Engineer: How does an antibody grip a site where acidic side chains and exposed backbone sit among leucine and aromatic rings? That is the problem posed by this DUF2241 domain-containing protein from saccharomyceta.

The target sequence is: MSSPSKGENSIPILLASMRPTVHPETFVFLTTTQPIENLPLQSLKPEMLFQEDEGLSIITAKDLAESNGFLDYTFPCKKISLSVHSSLEAVGLIAVISSKLASHGISTNVVSGYFHDHIFVPLGKEDAALQVLQDMMKTAESTIQKTTISTT

The starting antibody Fv is: VH: QVQLVQSGAEVKKPGSSVKVSCKASGYTFTDYKISWVRQAPGQGLEYLGIIYHKNGNANYNEKFKGRVTITADKSTSTAYMELSSLRSEDTAVYYCARLSFRSDGENIDMDVWGQGTMVTVSS VL: DVVMTQSPLSLPVTLGQPASISCRSSQSRVHRNGKSYLYWFQQRPGQSPRRLIYEVSNLDSGVPDRFSGSGSGTDFTLKISRVEAEDVGVYYCMQKVAQQRTFGQGTKLEIK

Analyst: It has to cover nonpolar surface while finding partners for the polar groups it buries. All structures and binding effects here are computed predictions, not measurements. H: and L: mark the binder's heavy and light chains, target residues have no prefix, and numbering is sequential along each chain. Each variant is compared with its parent, the best design so far.

Engineer: Suppose H:A58L and H:E106Y are introduced. What happens to binding?

Analyst: Probably very little, so the parent stays. In CDR-H2, H:Leu58 only grazes Gly69 and Leu71, as alanine does. In CDR-H3, H:Tyr106 takes over the glutamate's packing against Thr74. Hydrogen bonds shift elsewhere, but neither new side chain finds a new partner.

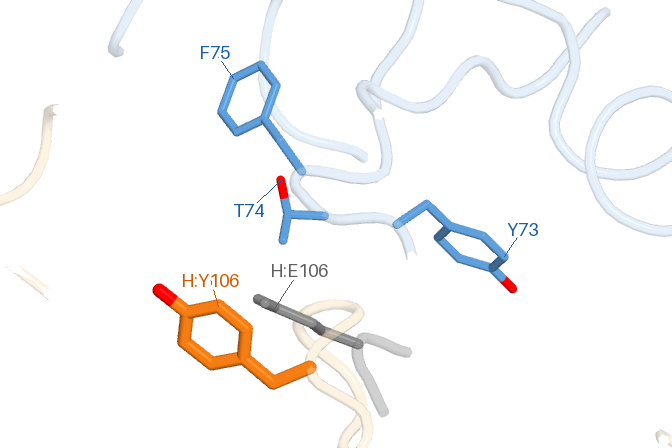
H:E106Y beside Tyr73, Thr74 and Phe75, with the old side chain gray, the new one orange and target residues blue. Only one of the repeated predictions is pictured each time, with dashes for its possible hydrogen bonds; the discussion ignores those that don't recur across predictions.

Engineer: Does H:N107T with L:R101L gain affinity?

Analyst: No, predicted affinity falls sharply, and both are dropped. In the parent, H:Asn107 hydrogen-bonds to the Leu71 backbone, and L:Arg101 in CDR-L3 forms a salt bridge with Asp72. The variant cannot be placed reliably on the target, and either loss could be responsible.

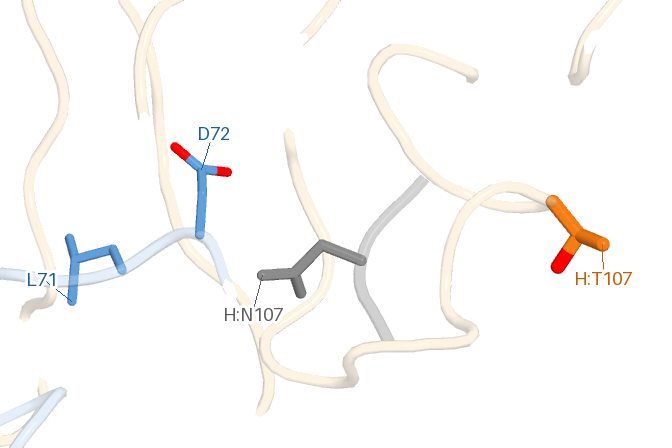
H:N107T, laid onto the parent's pose, near Leu71 and Asp72.

Engineer: What is the effect of H:K33V with L:S28G?

Analyst: Neutral, by prediction, so neither is kept. Valine in CDR-H1 preserves the lysine's packing against Leu71 but gives up its salt bridge to Glu66. Glycine in CDR-L1 loses only a faint contact with Glu54. New hydrogen bonds elsewhere, to Thr74 and Asn109, may compensate.

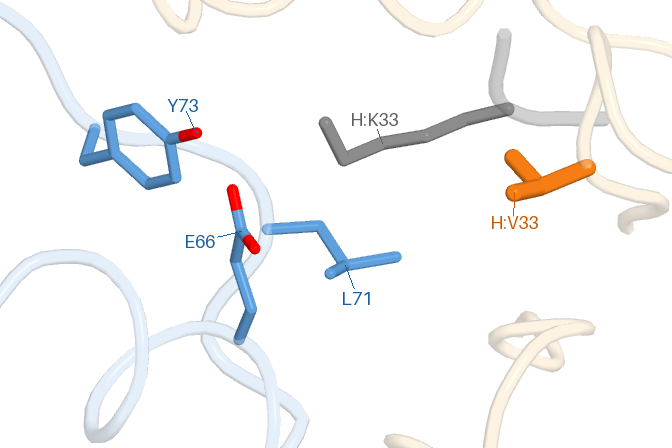
H:K33V with Glu66, Leu71 and Tyr73.

Engineer: What would H:I51T and H:Y52F do to binding?

Analyst: Probably little, and the parent stands. H:Thr51 stays at the edge of Leu71, like isoleucine. H:Phe52 lies against Glu66 and Leu71 just as tyrosine does, which suggests the hydroxyl is dispensable.

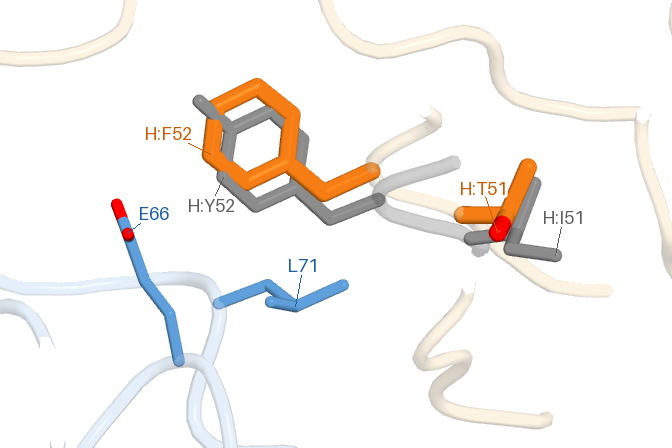
H:Y52F and H:I51T near Glu66 and Leu71.

Engineer: Is H:E106V with L:R101N a gain in affinity?

Analyst: No, a large loss is predicted, and the pair is discarded. No dependable pose emerges to compare with the parent's Thr74 packing and Asp72 salt bridge. Since H:Glu106 can give way to tyrosine, and both severe losses so far remove L:Arg101, suspicion falls on the missing arginine, though it is not changed alone.

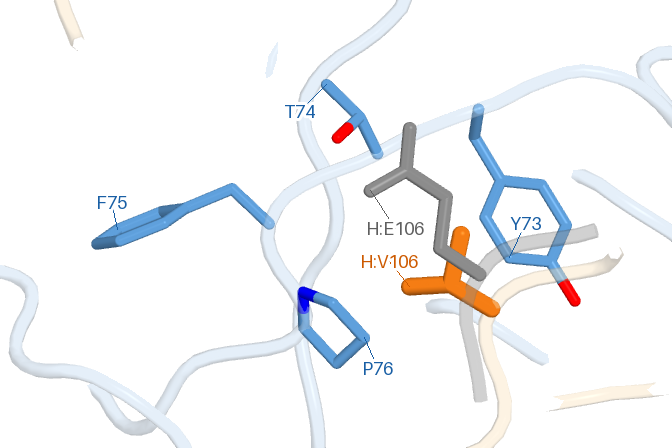
H:E106V alongside Tyr73, Thr74, Phe75 and Pro76.

Engineer: What is the effect of H:N57I?

Analyst: Positive, in the prediction, and this variant becomes the parent. The CDR-H2 asparagine rests against Ser67 in a target helix and hydrogen-bonds to its backbone. Isoleucine keeps only the packing, so the contacts do not explain the gain.

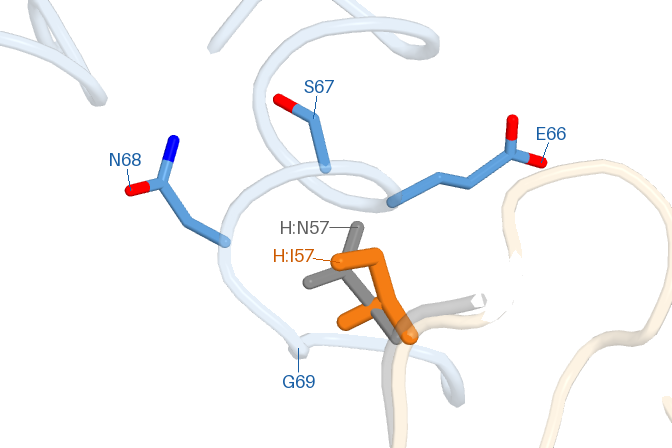
H:N57I beside Glu66, Ser67, Asn68 and Gly69.

Engineer: Suppose H:Y52R and H:G105M go in. How does binding respond?

Analyst: It probably hardly moves, so neither carries forward. H:Arg52 retains the tyrosine's packing and adds a salt bridge to Glu66. H:Met105 reaches Lys62 and Pro76, whereas glycine only skims Tyr73. The cost of ordering long side chains, and the loss of the H:Asn55 bond to the Glu66 backbone, may offset these additions.

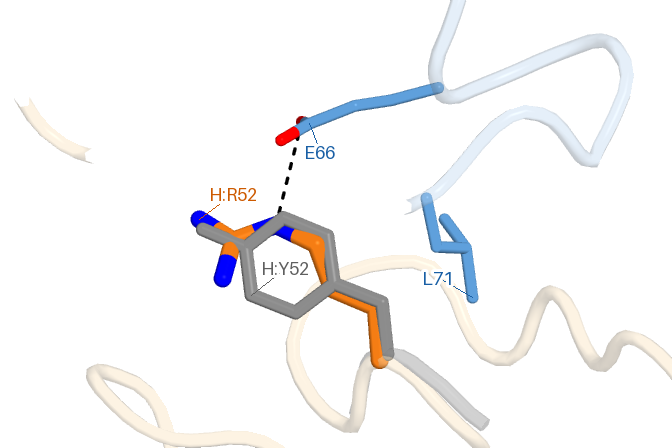
H:Y52R with Glu66 and Leu71.

Engineer: Do H:N107Y and L:K96I raise affinity?

Analyst: No, they lower predicted affinity and are left out. In this parent H:Asn107 hydrogen-bonds to Asp72 and the Leu71 backbone, while tyrosine merely brushes Tyr73. L:Ile96 sits more closely against Asp72 than lysine does, but has no charge. Despite new bonds elsewhere, the aspartate may suffer from less polar surroundings.

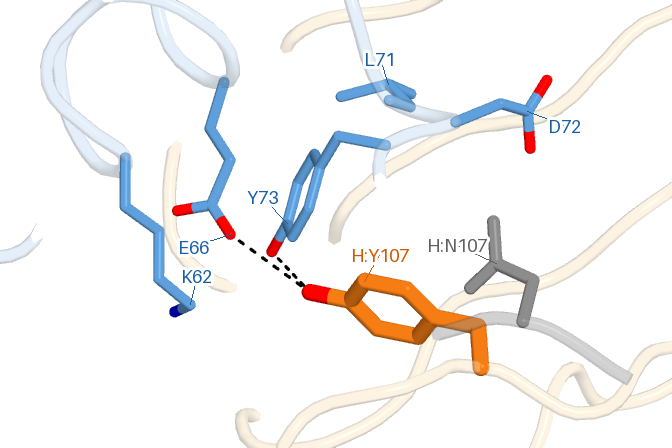
H:N107Y among Lys62, Glu66, Leu71, Asp72 and Tyr73.

Engineer: A verdict on the effect of H:I50R with H:E106H?

Analyst: Negative, as modelled, so the parent remains. H:Arg50 turns a marginal Leu71 contact into packing and forms a salt bridge with Asp72. However, H:His106 lets go of Thr74, H:Ile57 leaves Ser67, and H:Asp104 leaves Pro76. The extra charge pair apparently cannot make up for the lost packing.

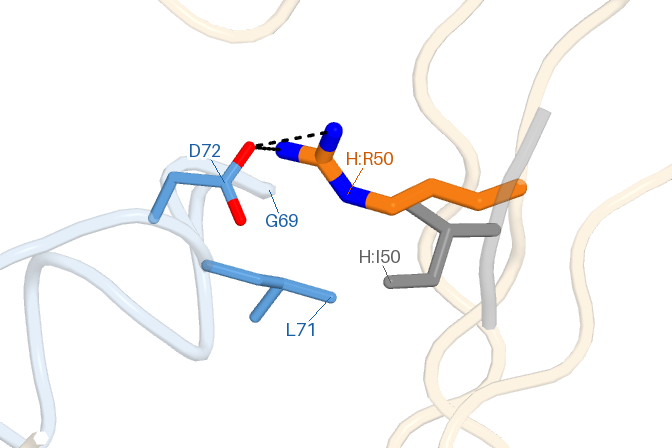
H:I50R near Gly69, Leu71 and Asp72.

Engineer: If H:I57T is introduced, what happens to binding?

Analyst: Probably little at all, and isoleucine stays. Threonine keeps the Ser67 packing and adds a hydrogen bond to the Glu66 backbone. Both side chains branch at the beta carbon, so shape may matter more here than polarity.

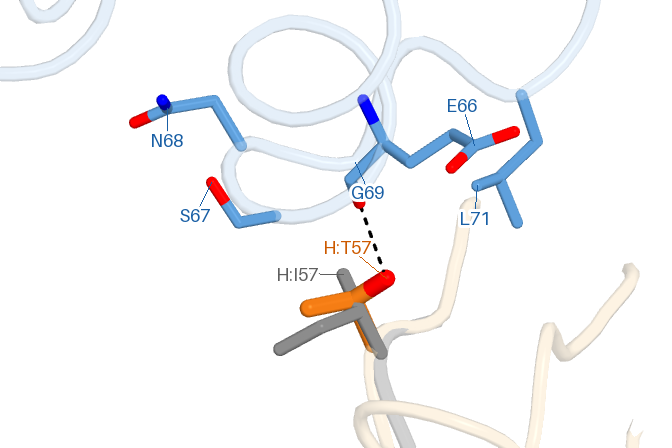
H:I57T with Glu66, Ser67 and neighboring target residues.

Engineer: Is H:N59F a gain-of-affinity change?

Analyst: No, it reduces predicted affinity and is not kept. H:Asn59 in CDR-H2 hydrogen-bonds to the Gly69 backbone, whereas phenylalanine makes only glancing contact with Gly69 and Leu71. Glycine leaves its backbone accessible and offers a ring little to rest on, which probably explains the preference for a small amide.

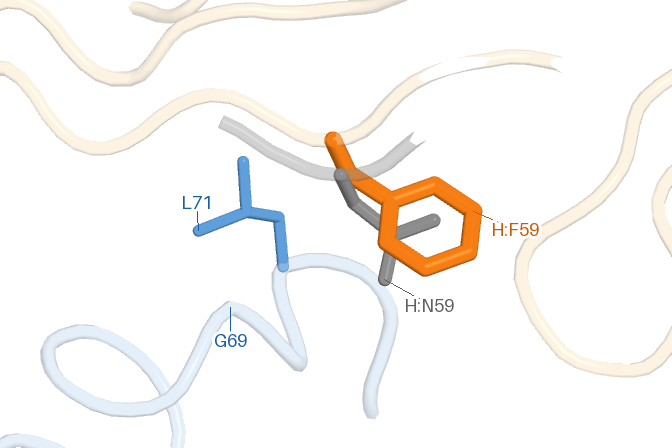
H:N59F beside Gly69 and Leu71.

Engineer: How do H:I50L and H:I57N affect binding?

Analyst: Neutrally, by prediction, so the parent holds. H:Leu50 meets Leu71 more fully than isoleucine does. H:Asn57 keeps the Ser67 packing and bonds to the backbone of Glu66 and Ser67, while H:Asn55 loses its Glu66 bond. Leucine might offset the return to the less favored asparagine, but its effect is not isolated.

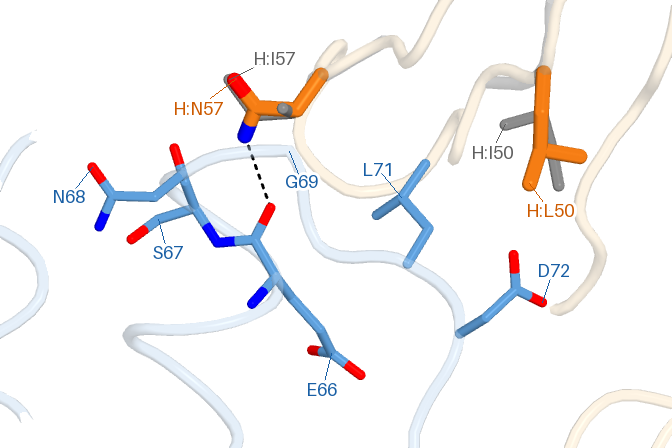
H:I57N and H:I50L near Glu66, Ser67, Leu71 and Asp72.

Engineer: Suppose the binder carries H:Y52D. What then?

Analyst: Binding probably stays much the same, and tyrosine is retained. Aspartate still contacts Leu71, but puts a negative charge near Glu66, and H:Asn55 loses its backbone bond. The contacts do not explain why this is tolerated.

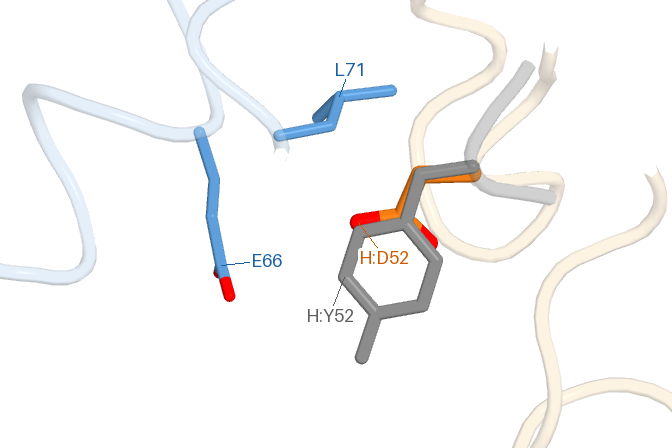
H:Y52D next to Glu66 and Leu71.

Engineer: Does L:R32K with L:Q99L increase affinity?

Analyst: No, computed affinity drops, and both are set aside. L:Lys32 gains a hydrogen bond to Asn109, which arginine scarcely reaches. L:Leu99 still lies against Phe70 and Asp72, but cannot reproduce the glutamine's bonds to the backbone of Thr31, Leu71 and Asp72. That seems the likelier cause, although contacts with Gly69 and Glu54 also disappear.

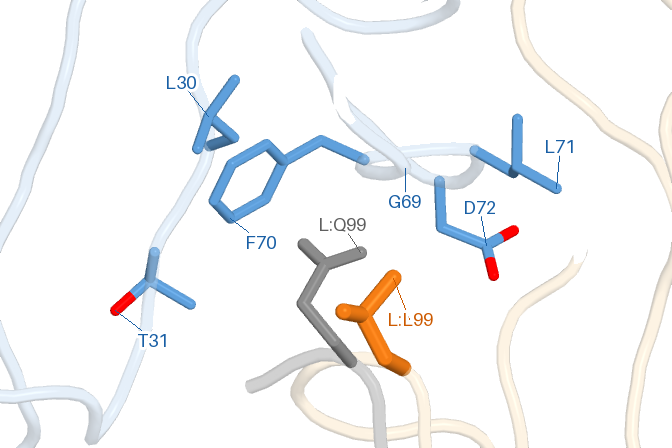
L:Q99L among Thr31, Phe70, Leu71 and Asp72.

Engineer: What is the effect of L:H31F with L:Y37F?

Analyst: Positive, as predicted binding improves, and this is the new parent. L:Phe31 gives up the histidine's hydrogen bond to Thr74 but extends its packing from Thr74 to Phe29 and Phe75. L:Phe37 stays against Thr74, like tyrosine. Elsewhere, H:Lys33 gains a salt bridge to Glu66 and H:Glu106 bonds to Thr74. Covering the target's aromatic rings plausibly helps, but the credit belongs to this CDR-L1 pair together.

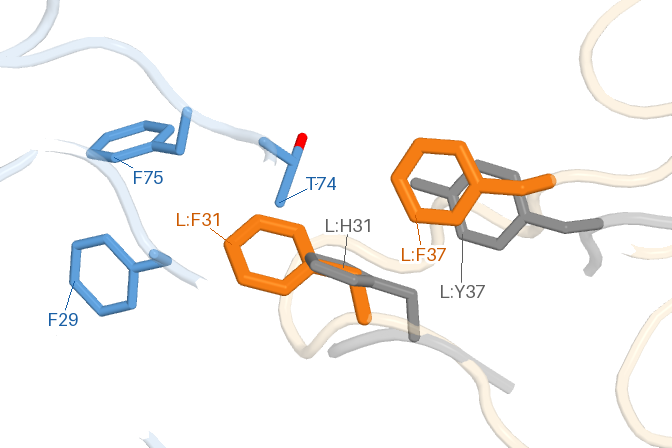
L:H31F and L:Y37F with Phe29, Thr74 and Phe75.

Engineer: Suppose H:Y52F and H:H53P are added. What happens to binding?

Analyst: It likely improves, and both pass into the parent. H:Phe52 keeps the tyrosine's contacts with Glu66 and Leu71, and neither H:His53 nor H:Pro53 steadily touches the target, so the contacts offer no explanation. H:Y52F is neutral alongside H:I51T, which hints that proline helps by stiffening CDR-H2, but no variant isolates it.

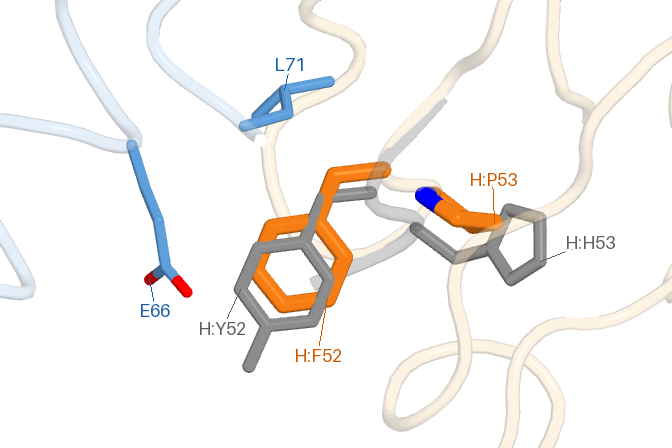
H:Y52F and H:H53P near Glu66 and Leu71.

Engineer: Is H:K33L with H:G105H a gain in affinity?

Analyst: No, affinity is expected to fall, so the parent stays. Here H:Lys33 pairs with Glu66, lies against Leu71, and hydrogen-bonds to Tyr73 and the Leu71 backbone. Leucine retains only a faint Leu71 contact, while H:His105 turns the glycine's light touch on Lys62 into packing. The lysine may matter more now than in the starting design, where it lacks those hydrogen bonds and valine is tolerated, but the histidine could also contribute.

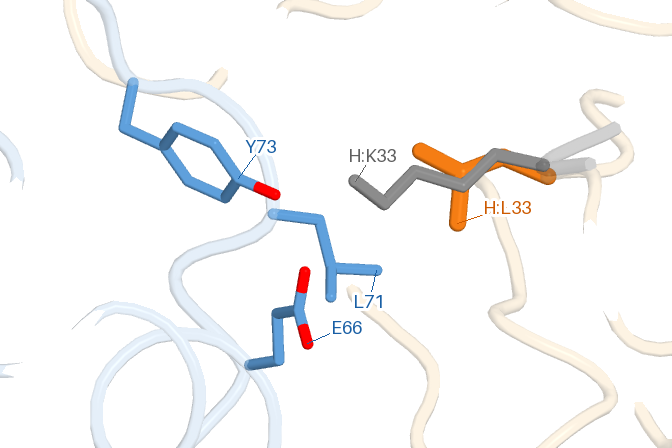
H:K33L beside Glu66, Leu71 and Tyr73.

Engineer: Which design ranks highest overall?

Analyst: The one carrying H:Y52F, H:H53P, H:N57I, L:H31F and L:Y37F. Its predicted binding is far better than the starting design's, and its interface is modelled with confidence.

Its sequence is: VH: QVQLVQSGAEVKKPGSSVKVSCKASGYTFTDYKISWVRQAPGQGLEYLGIIFPKNGIANYNEKFKGRVTITADKSTSTAYMELSSLRSEDTAVYYCARLSFRSDGENIDMDVWGQGTMVTVSS VL: DVVMTQSPLSLPVTLGQPASISCRSSQSRVFRNGKSFLYWFQQRPGQSPRRLIYEVSNLDSGVPDRFSGSGSGTDFTLKISRVEAEDVGVYYCMQKVAQQRTFGQGTKLEIK

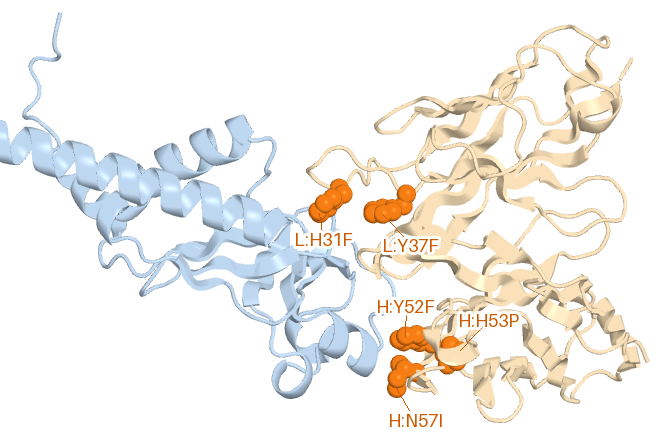
The whole final complex, with the target pale blue, the binder pale orange and side chains that differ from the start as orange spheres.

Engineer: What does this target want from a binder?

Analyst: The predictions favor polar partners along the loop from Gly69 to Asp72. Amides suit its exposed backbone, most clearly H:Asn59 and, judging from paired changes, L:Gln99 and perhaps H:Asn107. Positive side chains suit the acids, with L:Arg101 facing Asp72 and, in the final design, H:Lys33 facing Glu66.

Around Phe29, Thr74 and Phe75, they favor the aromatic pair L:Phe31 and L:Phe37. In CDR-H2 they favor H:Ile57, with threonine about as good, and H:Phe52 together with H:Pro53, although H:52 accepts quite varied chemistry.

They argue against replacing the backbone-binding amides with hydrophobic or bulky residues, and against assuming that an added salt bridge pays for itself. Above all, they favor keeping L:Arg101, which is missing from both variants with the largest predicted losses.